Engineer: The target is the DUF4351 domain-containing protein from Calorimonas adulescens: MQSVVIATVLGLADKYVRKEYIDRLKEVVRMTRIGAALIEEGRKEGIKKGRIEGKIEGRKEAVLNAIKAKFDTIPDDLKEKVIKINNEEKFDELLIAVIKSNSIDEIYKMI

The starting minibinder is: GFLELVEEERKKGKKAVKEAKSPEEAIFEAAVFNIAISDLYVEYEEYKEKYGISEKTEKRLEKEFDKTYKEIEKLFEEIREIIKRRRQ

Predicted starting complex, target first:
């Protein structure tokens, strides 16, 4: 649901819906093999946490790169707010906001 | 393998940014490219931890990931310059 909402804005829905499905399929296949092996051993929680943290970090990077590219600045207080986000779906919303926004103030309102 | 996945994502990402019809669309495509490569790196690291890989393959993959991240950085810089010129 969140990916579809993000991809619909600006007429980009078709390109990013397919990309989102590919990424989810890769994740599902890998998690299924790893999850099945680790559920019996109780390792799923540790591996899942590390994967989620790594993907959150990548999304932080992408959003910060997008902000700097569009507005030619990344104020320290805004960077700190973005770094504190730990929800993947929020980054999708922020990315769309960067694309739609005419000023960095609009980004501050989303956080 | 992961080499083929990295090469495929790099080609798709660079093409999507190149074909963008506006700097705003280019930013979105570059961000998606950035996320896709970051996700793939996470998957690669988990595969490496679980199954191991040869030192030769690891060095080659790390080099390909580094190259791709540098290309992503360059794309964002190029888009930033285009937007700056629009404001002049």
């Amino acid at each position: 649901m969140q990916s579809v909402v993000i991809a619909t804005v600006l007429g980009l829905a078709d390109k990013y819906v397919r990309k989102e499905y590919i990424d989810r399929l890769k994740e599902v296949v890998r998690m299924t093999r790893i999850g099945a092996a680790l559920i019996e051993e109780g390792r799923k929680e540790g591996i899942k946490k590390g994967r989620i943290e790594g993907k959150i970090e990548g999304r932080k990077e992408a959003v910060l790169n997008a902000i700097k590219a569009k507005f030619d600045t990344i104020p320290d207080d805004l960077k700190e707010k973005v770094i504190k986000i730990n929800n993947e779906e929020k980054f999708d919303e922020l990315l769309i906001a960067v694309i739609k926004s005419n000023s960095i103030d609009e980004i501050y309102k989303m956080i | 393998g992961f080499l083929e996945l990295v090469e495929e994502e790099r080609k798709k990402g660079k093409k999507a940014v190149k074909e963008a019809k506006s700097p705003e669309e280019a930013i979105f495509e570059a961000a998606v490219f950035n996320i896709a490569i970051s996700d793939l790196y996470v998957e690669y690291e988990e595969y490496k931890e679980k199954y191991g890989i040869s030192e030769k393959t690891e060095k080659r993959l790390e080099k390909e990931f580094d190259k791709t991240y540098k290309e992503i950085e360059k794309l964002f810089e190029e888009i930033r310059e285009i937007i700056k010129r629009r404001r002049q």

Where do they meet?

Analyst: The binder's second and third helices lie along a helical stretch of the target from around R51 to K70, also reaching its loop residue D72 and its hydrophobic L95 and I99. Every structure and outcome here is computed, and no binding is measured. Each candidate carries swaps in the binder and is compared with the baseline, the best design so far.

Engineer: Is D39S an upgrade?

Analyst: No, a large predicted downgrade. Binder D39, on the second helix, rests against target K55 and forms a salt bridge with R59. Serine, short and uncharged, gives up both and hydrogen-bonds to target T32, apparently a poor substitute.

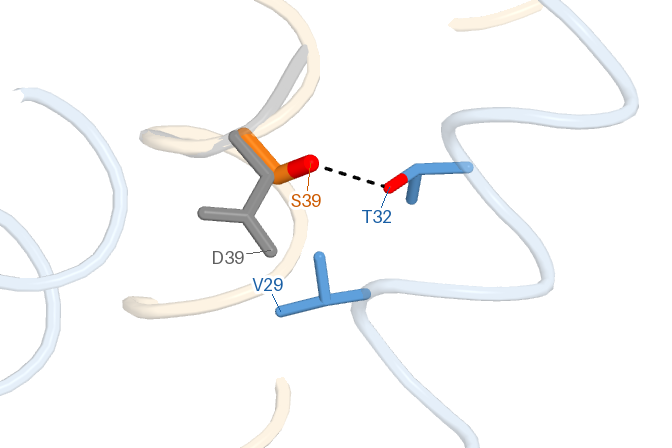
D39S near target V29 and T32, with the old binder overlaid on the new pose, the old side chain gray, the new orange and target residues blue. The close-ups each come from a single predicted structure, whose polar contacts are dashed; the text goes by what most predictions agree on, which may be fewer bonds.

Engineer: True or false: F28Y/R80W would outperform the baseline.

Analyst: False, it is predicted to underperform badly, with no reliable placement. Binder F28 originally touches target L95 and I99, while R80, on the third helix, lies against target K68 and A69 and pairs with D72. Tryptophan cannot form that salt bridge, but either swap could be responsible.

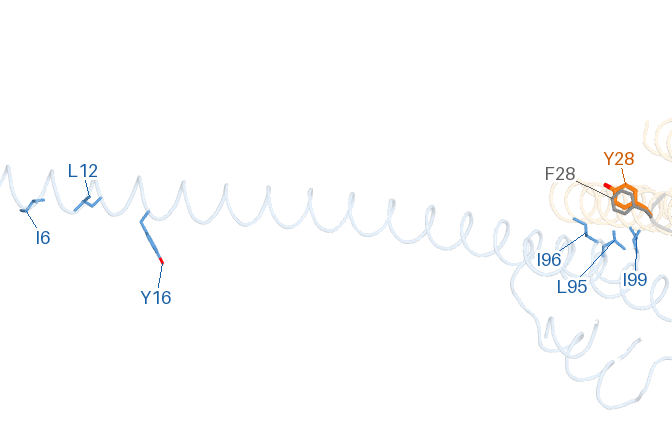
F28Y with target residues including L95, I96 and I99.

Engineer: Is R80K neutral for binding?

Analyst: No, it's predicted to be detrimental. Lysine keeps the contact with target A69 and the bridge to D72 but loses K68. Charge alone seems insufficient, so arginine's longer reach and broad tip may matter.

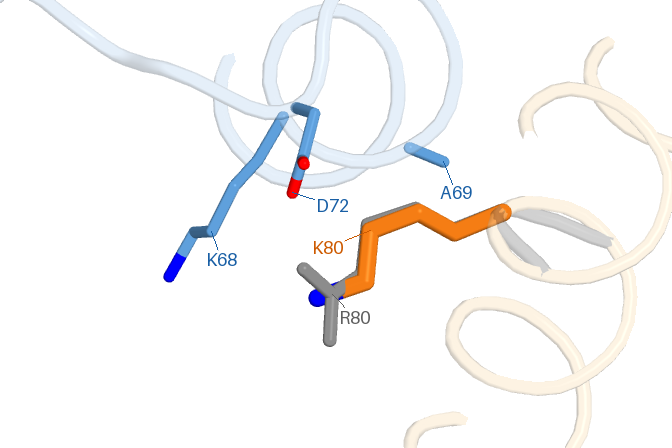
R80K with target K68, A69 and D72, the old binder overlaid on the new pose.

Engineer: Where does F76T stand?

Analyst: Far behind the baseline in the predictions, without a dependable pose. Binder F76, on the third helix, covers target N65 and A66. A small, polar threonine probably cannot replace that broad nonpolar surface.

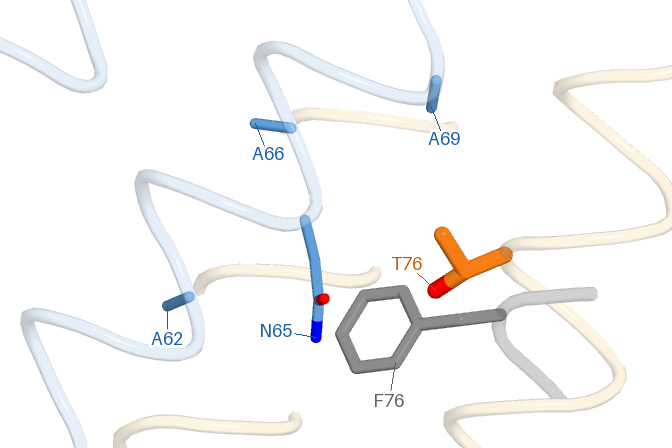
F76T with target A62, N65, A66 and A69.

Engineer: Is K50I/R80W an upgrade?

Analyst: No, a large predicted downgrade, and the placement is uncertain. Binder K50 only grazes target L38, whereas R80 bridges to target D72. Suspicion falls on R80W, shared by both poorly placed double swaps, though it is not isolated.

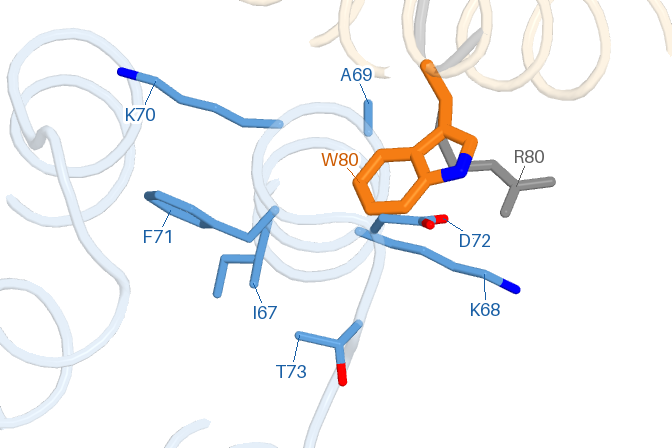
R80W overlaid on the earlier pose, near target K68, A69 and D72.

Engineer: True or false: E43Q would beat the baseline.

Analyst: False, it is expected to underperform. Binder E43, on the second helix, forms salt bridges with target R51 and K55. Glutamine has a similar shape but no charge, and touches target R33 instead. This basic patch appears to favor an acid.

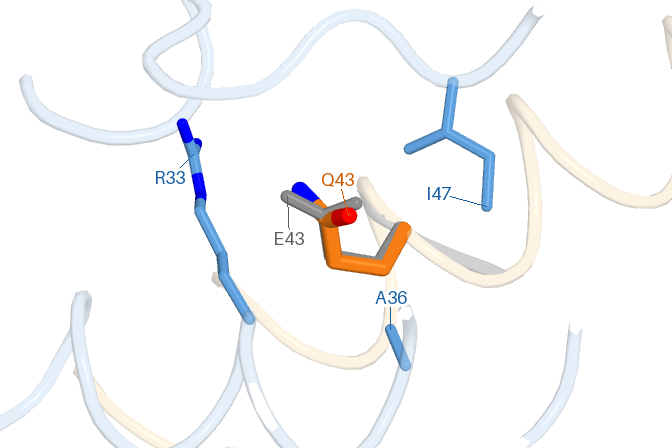
E43Q with target R33, A36 and I47, the old binder overlaid on the new pose.

Engineer: Is E81L a neutral change?

Analyst: No, it's predicted to be beneficial, and joins the baseline. Neither side chain at this third-helix position touches the target consistently. Binder Y47 gains a contact with target I39, but the contacts offer no clear explanation.

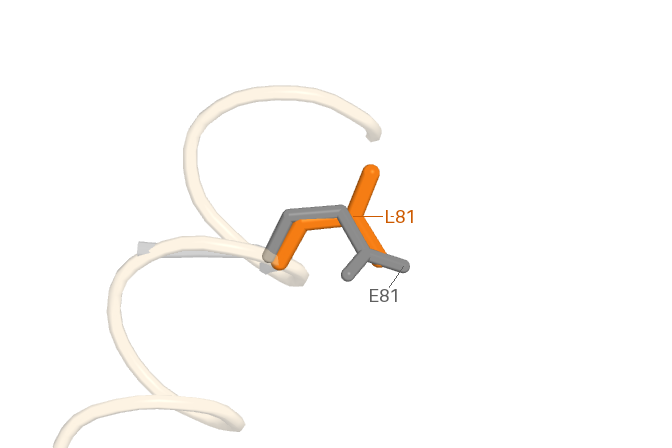
E81L, the old binder overlaid on the new pose, with no target residue near enough to draw.

Engineer: Where does E46Q stand against that baseline?

Analyst: Ahead, as modelled, so it is carried forward too. Binder Q46, on the second helix, still lies against target I47 and R51, though a hydrogen bond to the R51 backbone goes. Binder E43 also stops sitting close to target E40, and relief of that like-charge repulsion may help.

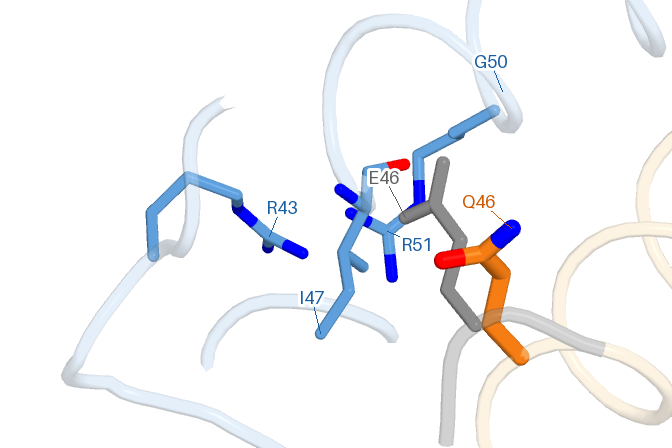
E46Q with target R43, I47, G50 and R51.

Engineer: Is I27Q/A31K an upgrade?

Analyst: No, a steep predicted downgrade with no trustworthy pose. On the second helix, binder I27 nestles against target A66, A69 and K70, and binder A31 against target L95. Polar side chains probably suit this largely nonpolar patch poorly, though their effects cannot be separated.

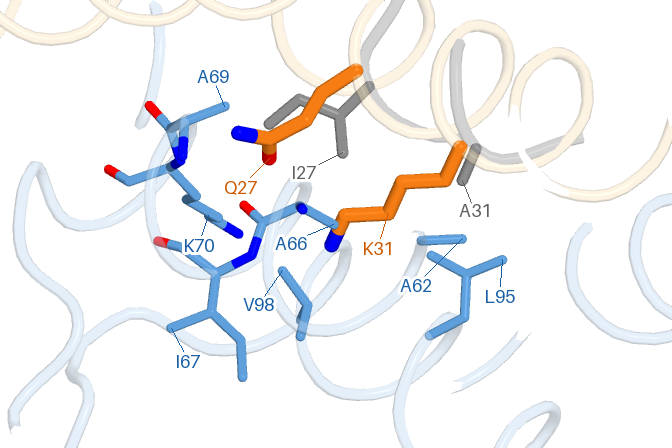
I27Q/A31K overlaid on the earlier pose, near target A66, A69, K70 and L95.

Engineer: True or false: A36G/F76Y would outperform the baseline.

Analyst: False, it is predicted to underperform. Binder position 36 only skims the target around V28 either way, while Y76 keeps target N65 but loses A66. The added hydroxyl may fit poorly, or glycine may loosen the second helix.

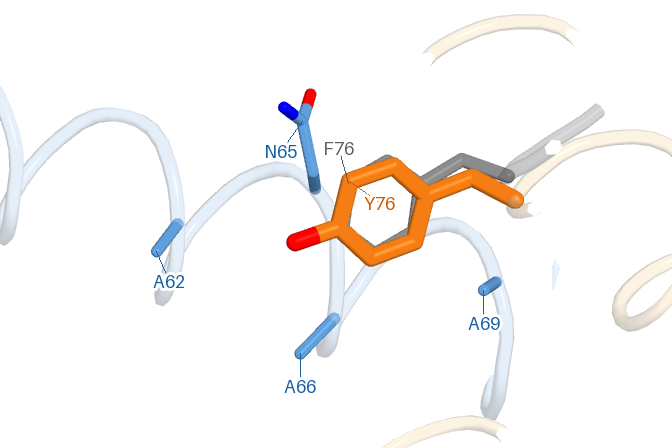
F76Y with target A62, N65, A66 and A69.

Engineer: Is E25S/R80A neutral?

Analyst: No, it's strongly detrimental in the predictions. Binder position 25 brushes target Y21 before and after. Alanine at 80 keeps only target A69, losing K68 and the D72 salt bridge, which makes it the likelier cause.

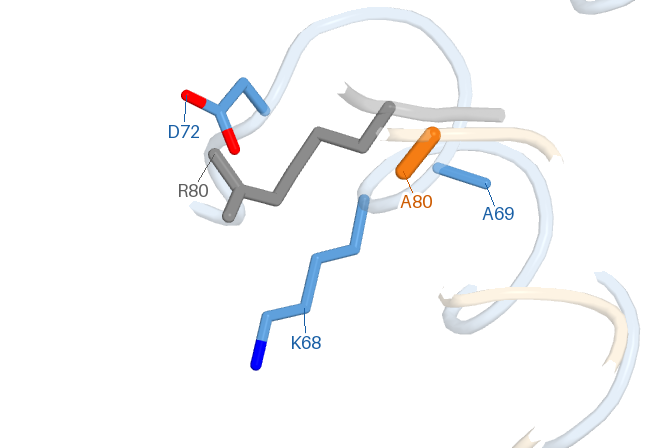
R80A with target K68, A69 and D72.

Engineer: Where does E9Q/R86K stand?

Analyst: Behind the baseline, as computed. Neither original residue, on the first and third helices respectively, holds a steady target contact, and binder Q9 merely grazes target V28 and T32. Binder Q46 loses target I47 while other contacts appear, leaving the cause unclear.

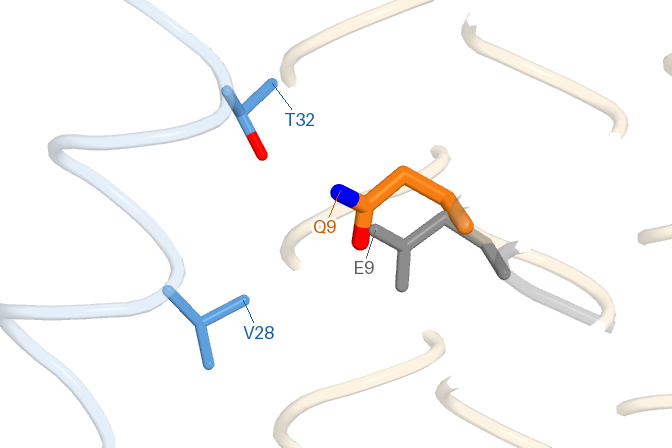
E9Q with target V28 and T32.

Engineer: Is D39N/R80K an upgrade?

Analyst: No, a large predicted downgrade, with no settled placement. Asparagine removes the charge that pairs with target R59, and lysine replaces the arginine spanning target K68, A69 and D72. R80K is already unfavorable alone, so D39N's share is uncertain.

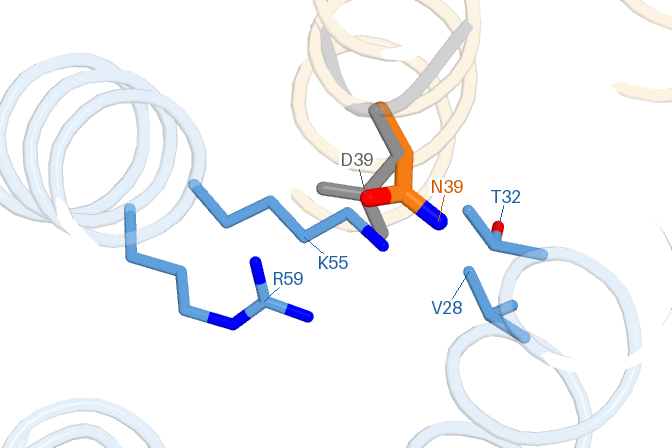
D39N overlaid on the earlier pose, near target V28, T32, K55 and R59.

Engineer: True or false: E29I would beat the baseline.

Analyst: False, the two are predicted to roughly tie, and the baseline stays. Binder E29, on the second helix, pairs with target R24. Isoleucine makes no lasting contact and the pose shifts, so this salt bridge seems dispensable.

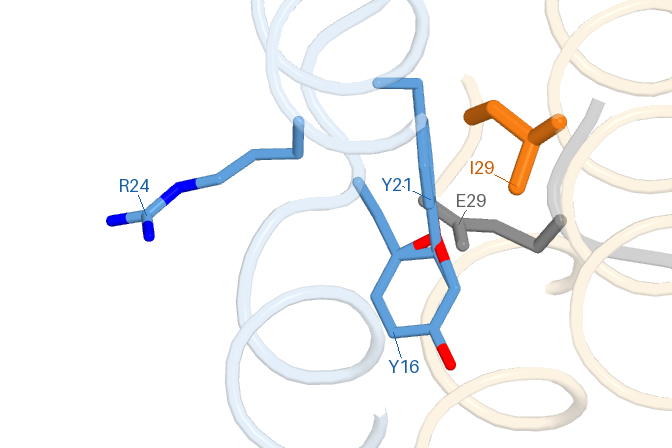
E29I with target Y16, Y21 and R24.

Engineer: Is R80M a neutral change?

Analyst: No, it's predicted to be very detrimental. Methionine still reaches target A69 and D72, but loses K68 and the salt bridge, and the binder moves. A long side chain apparently needs the positive charge as well.

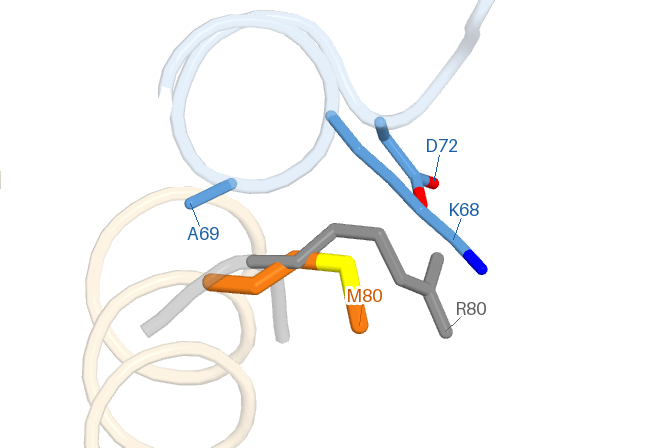
R80M with target K68, A69 and D72.

Engineer: Where does F76K stand?

Analyst: Far behind in the predictions, with no credible pose. A flexible, charged lysine replaces the ring covering target N65 and A66. Together with the threonine result, this suggests the spot needs a broad hydrophobic face.

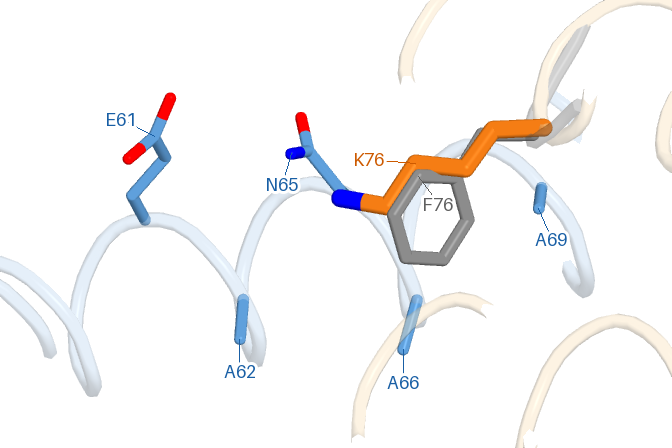
F76K overlaid on the earlier pose, near target A62, N65, A66 and A69.

Engineer: Is F28Y/Y41K an upgrade?

Analyst: Yes, a predicted upgrade, and both swaps enter the baseline. Binder F28 touches target Y21, R24, L25, L95 and I99, while Y28 keeps only I99 in a shifted pose. Binder position 41, also on the second helix, has no steady contact either way. The contacts don't explain the gain and neither swap can claim it, but tyrosine at 28 is evidently tolerable here.

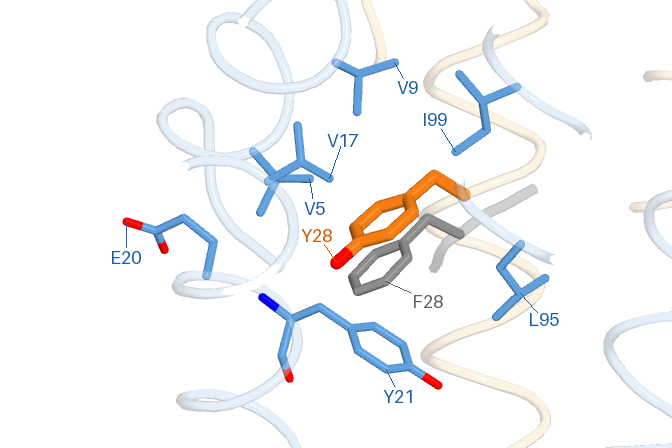
F28Y with target residues including Y21, L95 and I99.

Engineer: True or false: D39N would outperform this baseline.

Analyst: False, it is predicted to underperform by a wide margin. Like serine, asparagine leaves target K55 and R59 and hydrogen-bonds to T32, and the pose shifts. Since it is nearly aspartate's size, the missing charge is the probable cause.

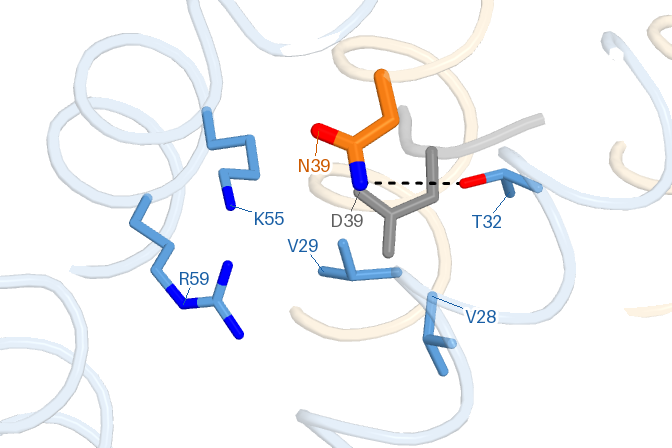
D39N with target V28, V29, T32, K55 and R59.

Engineer: Which design comes out best overall?

Analyst: The one carrying F28Y/Y41K/E46Q/E81L, predicted to bind far better than the start, with a confidently modelled interface: GFLELVEEERKKGKKAVKEAKSPEEAIYEAAVFNIAISDLKVEYEQYKEKYGISEKTEKRLEKEFDKTYKEIEKLFEEIRLIIKRRRQ

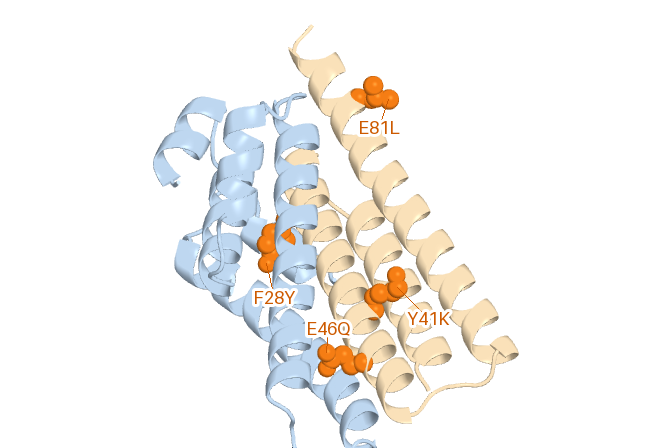
The final complex, with the target pale blue, the binder pale orange and side chains that differ from the start as orange spheres.

Engineer: What does this target want from a binder?

Analyst: The predictions favor acids at binder positions 39 and 43, facing target R59, K55 and R51, with neutral glutamine at 46 against target I47 and R51. Further along, they favor phenylalanine at 76 over target N65 and A66, and arginine at 80 pairing with target D72.

Between those charged ends, the best model has binder I27, Y28 and A31 against the patch formed by target A66, A69, L95 and I99. Binder N34, I35, V42, I83, K84 and R87 also make contact, though no candidate probes them.

The predictions argue against neutralizing 39 or 43, replacing R80 even with lysine, putting small polar or charged residues at 76, and making 27 and 31 polar together.